# A helical minibinder for a Brevundimonas host-attachment protein

The site on this target, the Brevundimonas protein required for attachment to host cells, poses a problem of mixed chemistry. Leucines, alanines and prolines lie among histidines and glutamates, so a binder must cover nonpolar surface without leaving polar groups buried and unpaired. Structures and binding outcomes here all come from computational models of the complex, not from measurement.

Target sequence: MTRNPLLYVLADGGRARLVKRAAEGRHYVTIEEIDHTDHLRALRRELRANPPVRVFSSHDPRRSSAGPEDLLTPAKEAFMGEVAGRASARAESDRLGGVVLVASPRLLATLRRRLGGGTRIAGTLGKNLTKVPDHELGDWLDQPFTAAHPAP

Starting binder: MPLRVLKILIRLFRKSYSKSDLDFVILLVRYFIAEYEEEKEKGGSADSEEIAELIELLKELLEEAEEARAAQ

This is the structural model for those sequences.
Amino acid sequence: MTRNPLLYVLADGGRARLVKRAAEGRHYVTIEEIDHTDHLRALRRELRANPPVRVFSSHDPRRSSAGPEDLLTPAKEAFMGEVAGRASARAESDRLGGVVLVASPRLLATLRRRLGGGTRIAGTLGKNLTKVPDHELGDWLDQPFTAAHPAP
Amino acid sequence: MPLRVLKILIRLFRKSYSKSDLDFVILLVRYFIAEYEEEKEKGGSADSEEIAELIELLKELLEEAEEARAAQ
């Protein structure tokens, strides 16, 4: 069985945690945190202070997934890109066996897209665990890999 | 509608005081530059000049934000 540890990427739209399983025991340890919640709050304040201009049918819509009226979705998408970049960099620098993506299904799709092809995705879990403390992470993170682990 | 994006980003930049604030603005400005460059590539000619002008304004904002960040 491989001994290369995995990096667990826990994310929501405004915060993320890079987590490793400790070499001893069954503990998970957050090794890096990325937090944009204050910045998203500031963006929300600006959006409230600058409401959108009325949208008319004569407005020629582009086929872009990010409309000019919604900056919060782009901000969360940009955040996922930063999270993916940091996860890839950490997995490479620490020579980890891959990443496990832990986020809502929509954010998982964004994280997959933003990770480079050189970063192995060992698993995904469609849950937001960003608020779960380290000592409770095992209840979630052990299950997918305990079932897959070939134990004689 | 794209002018609103630029307006909001300029206002965020003007209220950015820390390295972290500037990093957030830079992240967003770069995101929108990339999105609008992709849309310009896909779109027809009808909106290409307007999108190109918006991209240039965003790049000017990016330069200002990066200069401010470097001075921190």

In the starting model, binder helix 1 runs past target E46, N50 and L71, while helix 2 reaches from target H39 to P74, A75 and A78. Each round makes one substitution in the running best, initially this design.

## 1. D21E

The calculation strongly disfavors D21E. The aspartate, in binder helix 2, hydrogen-bonds to target H39, whereas the glutamate variant has no reliable predicted binding mode. The charge is the same, so the extra methylene may put the carboxylate out of position.

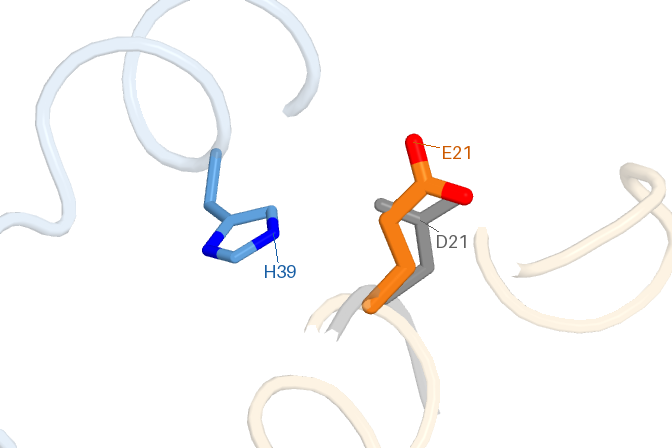
D21E beside target H39, overlaid on the earlier pose, with the old side chain gray, the new one orange and the target blue. Throughout, dashed lines are the polar contacts of just the one model drawn; a bond that most other predictions lack is treated as absent in the text.

## 2. D21V

D21V is also strongly disfavored. Valine's side chain cannot hydrogen-bond to target H39, and the complex again becomes uncertain. Together, the two variants suggest that this position needs both a polar group and a short reach.

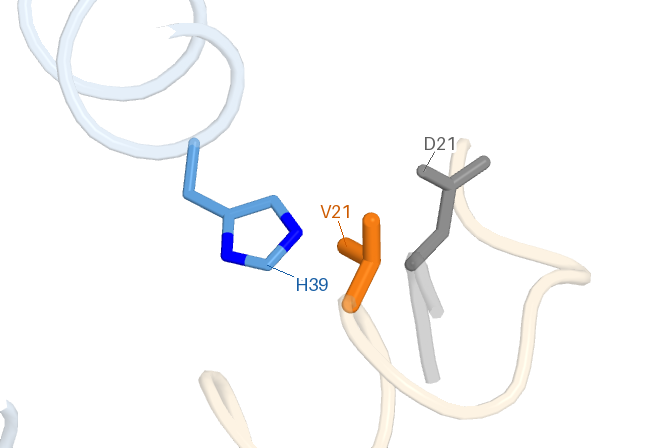
D21V near target H39.

## 3. F32E

F32E, in helix 2, is heavily disfavored by the calculation. Phenylalanine rests against target L71 and P74; with glutamate, no dependable pose emerges. A carboxylate is probably costly to strip of water against such a nonpolar patch.

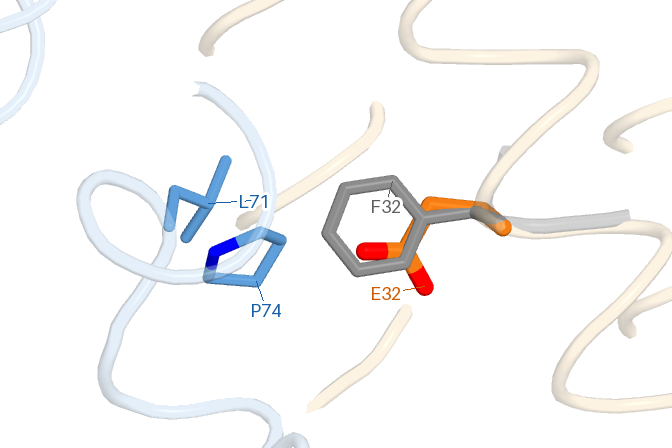
F32E overlaid on the earlier pose, with target L71 and P74.

## 4. K15Y

The calculation disfavors K15Y, in helix 1. Lysine forms a salt bridge with target E46, which tyrosine only grazes. Losing the charge pair is the likely cost.

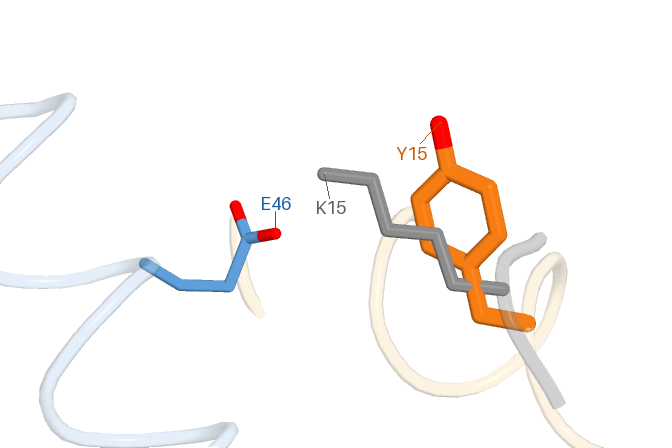
K15Y beside target E46.

## 5. F24M

F24M, in helix 2, is strongly disfavored. Phenylalanine lies against target H39, but the methionine variant cannot be placed with confidence. Both side chains are hydrophobic, so the flat, rigid ring may be what suits the histidine.

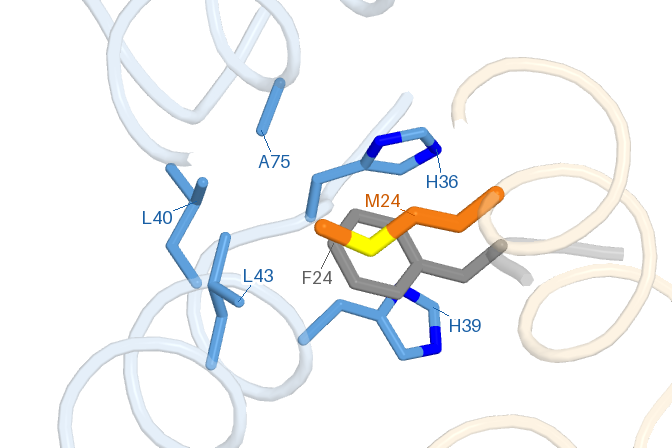
F24M among target H36, H39, L40, L43 and A75.

## 6. Y31L

With Y31L, in helix 2, the calculation favors the running best over the variant. Leucine keeps tyrosine's contact with target P74. Elsewhere, binder F24 gains target L40 and binder I8 loses target N50. These shifts leave the cause unclear, although aromatic rings often pack well against proline.

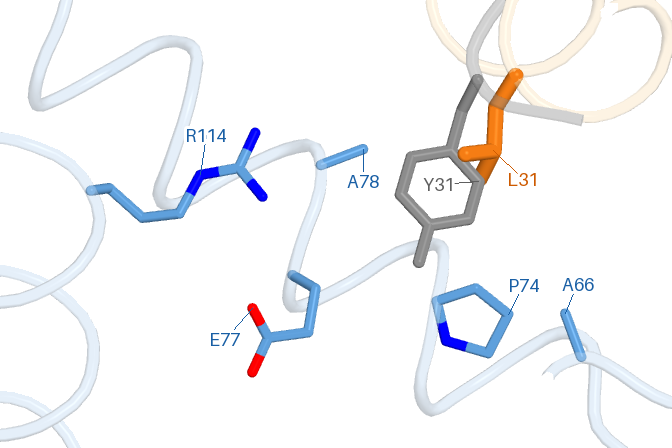
Y31L with target P74, E77, A78 and R114.

## 7. L27K

The calculation strongly disfavors L27K. This helix 2 leucine covers target A78, and lysine leaves the binder without a credible pose. Alanine's methyl group offers a charge no partner, which may explain the result.

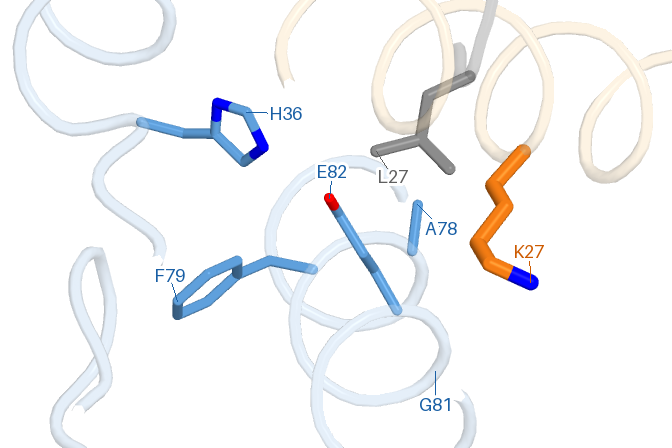
L27K near target A78, F79 and E82.

## 8. F24Y

F24Y is strongly favored by the calculation and becomes the running best. Tyrosine keeps the contact with target H39 and extends to target H36. Further along helix 2, binder L27 picks up target E82 and binder Y31 picks up target R114.

Unlike methionine, tyrosine preserves the ring, and it adds a polar tip that plausibly suits histidine neighbors. No new hydrogen bond appears at this position, so the gain may come from broader packing and a better seated helix.

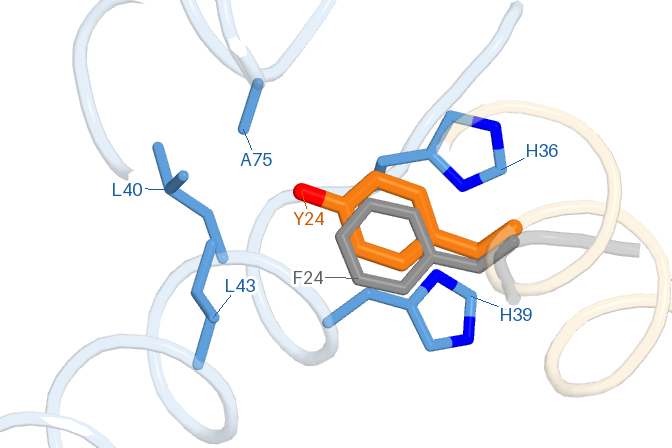
F24Y among target H36, H39, L40, L43 and A75.

## 9. L12I

L12I, made in helix 1 of the Y24 design, is disfavored. Leucine packs against target A42, L43 and E46, while isoleucine only brushes the last two. The hydrogen bond from binder K7 to target N50 and the contact of binder Y31 with target R114 also disappear. Branching closer to the backbone seems to fill this space less well.

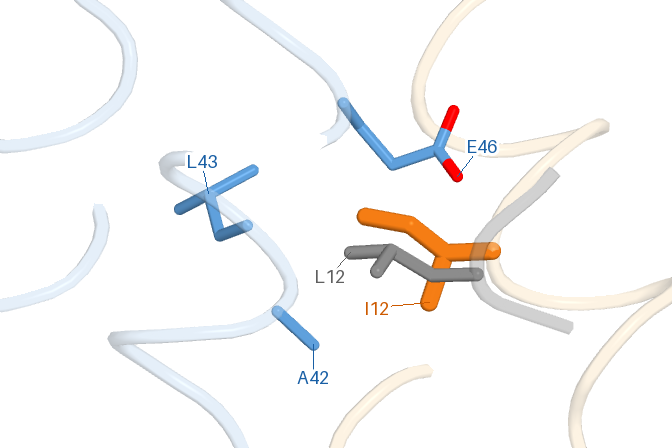
L12I with target A42, L43 and E46.

## 10. L28P

The calculation weighs heavily against L28P. Leucine sits on target A75, and the proline variant yields no trustworthy complex. Proline lacks a backbone NH and probably distorts helix 2, so this says little about which other side chains would fit.

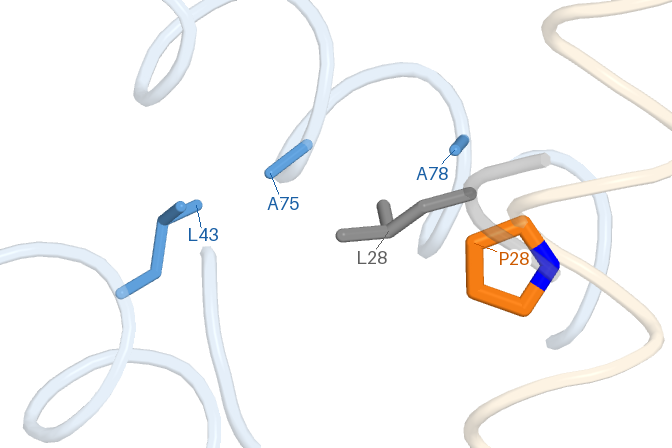
L28P overlaid on the earlier pose, with target L43, A75 and A78.

## 11. R4N

R4N, near the start of helix 1, is disfavored. Arginine hydrogen-bonds to the backbone of target N50 and leans on P52; asparagine makes only glancing contact with target P52 and E69. Binder I8 also loses target L47, and binder L12 loses target A42. The shorter side chain apparently cannot anchor the helix to this loop.

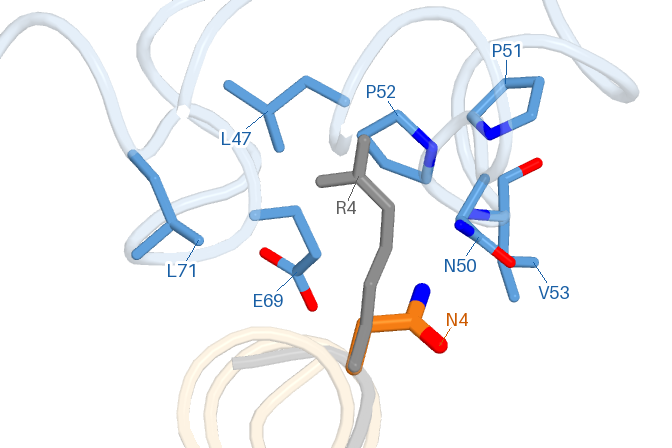
R4N with target N50, P51, P52 and E69.

## 12. S20Q

The calculation disfavors S20Q, in helix 2. Serine makes only marginal contact with target H39 in the running best, and glutamine does the same. Binder M1 gains target E69, while binder Y31 loses target R114. The local contacts do not account for the outcome.

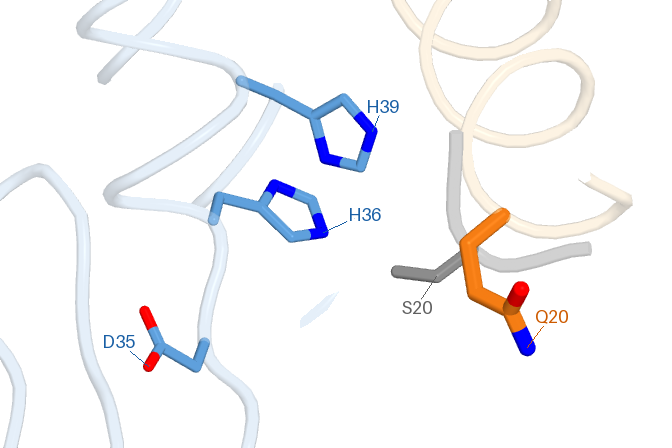
S20Q near target D35, H36 and H39.

## 13. I8Y

I8Y is strongly disfavored. This helix 1 isoleucine nestles among target E46, L47, N50 and L71, and with tyrosine the predicted pose is no longer reliable. So enclosed a position probably lacks room for the ring.

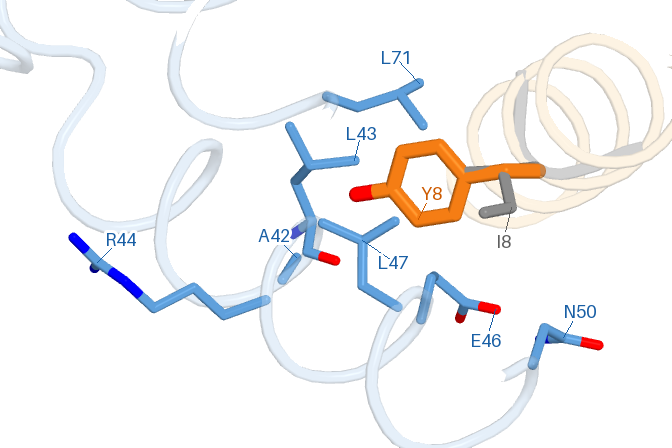
I8Y overlaid on the earlier pose, with target E46, L47, N50 and L71.

## 14. V5A

Shortening a helix 1 side chain with V5A is disfavored by the calculation. Alanine still touches target L71, as valine does, but binder L12 loses target A42 and binder L27 loses target E82. Valine's extra bulk may help set the angle at which the binder sits.

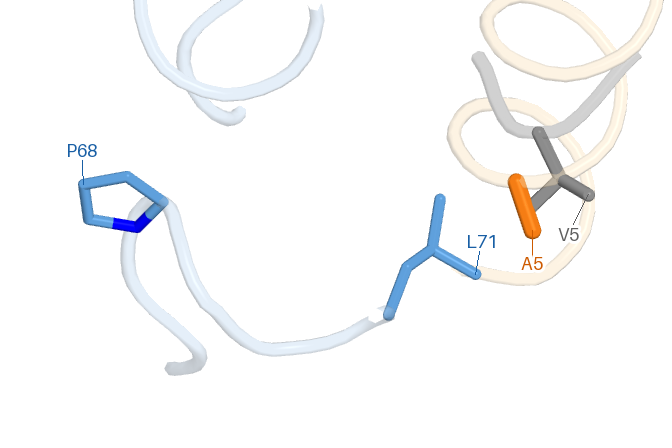
V5A beside target P68 and L71.

## 15. S20Y

The calculation strongly disfavors S20Y. Serine's light contact with target H39 gives way to a complex that cannot be modelled with confidence. With glutamine disfavored and the bulkier tyrosine more so, space here appears limited.

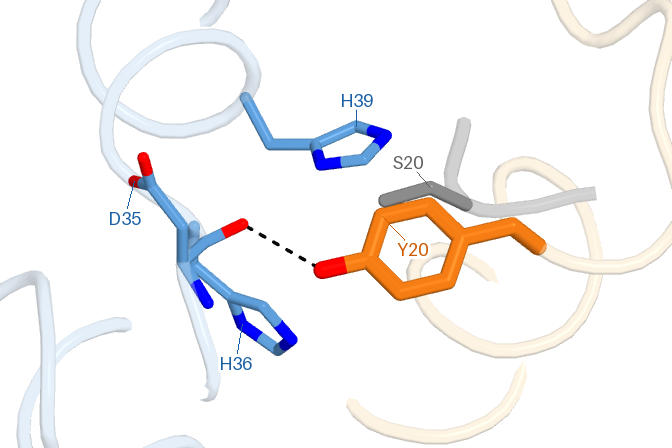
S20Y near target D35, H36 and H39.

## 16. R4Y

R4Y is favored by the calculation and joins Y24 in the running best. Tyrosine retains arginine's hydrogen bond to the target N50 backbone and its contact with P52, and now also packs against target L47, N50, P51 and L71. In exchange, binder K7 loses its hydrogen bond to target N50, binder I8 its contact with that residue, and binder L12 its contact with target A42.

Tyrosine seems to supply the reach that asparagine lacks, plus a broad face for the prolines and leucines. Positive charge appears dispensable here.

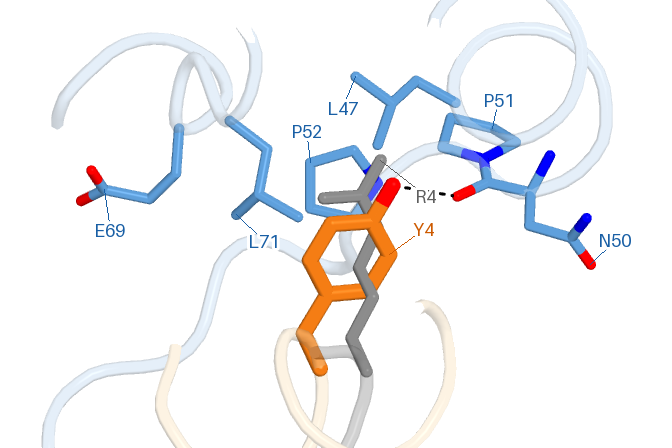
R4Y with target L47, N50, P51, P52 and L71.

## What this target wants from a binder

The best design overall carries F24Y and R4Y. The calculation strongly favors it over the start, and its predicted interface is confident.

Final binder: MPLYVLKILIRLFRKSYSKSDLDYVILLVRYFIAEYEEEKEKGGSADSEEIAELIELLKELLEEAEEARAAQ

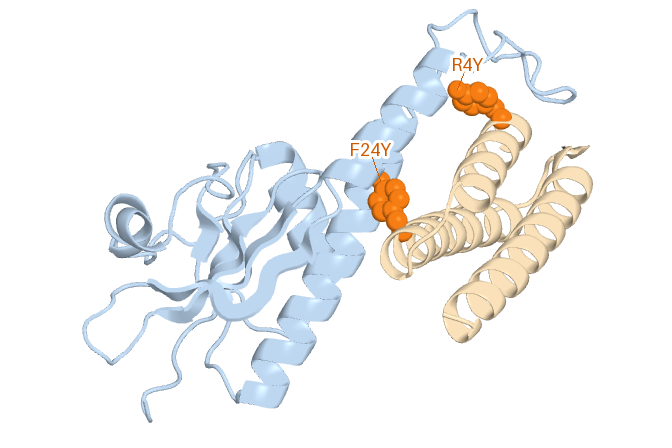
The final complex, with the target pale blue, the binder pale orange and the substituted side chains Y4 and Y24 as orange spheres.

The predictions favor a tyrosine on each binder helix: Y4 against the target's N50 to P52 loop and nearby leucines, and Y24 against target H36 and H39. Between them they favor closely fitted nonpolar side chains: binder V5 and I8 on target L71, L12 on L43, L27 on A78, and L28 on A75. Rings are preferred at binder positions 31 and 32, beside target P74, and in the final model Y31 also hydrogen-bonds to target E77.

The favored polar residues are short ones, binder S20 and D21, at target H39, and a positive one, K15, at target E46. Binder R11 also pairs with E46, though its contribution is untested.

The predictions argue against charge at binder positions 27 and 32, extra bulk at 8 and 20, shorter side chains at 4 and 5, and proline within helix 2. Even the conservative D21E and L12I are disfavored, so length and branching appear to matter alongside chemical class.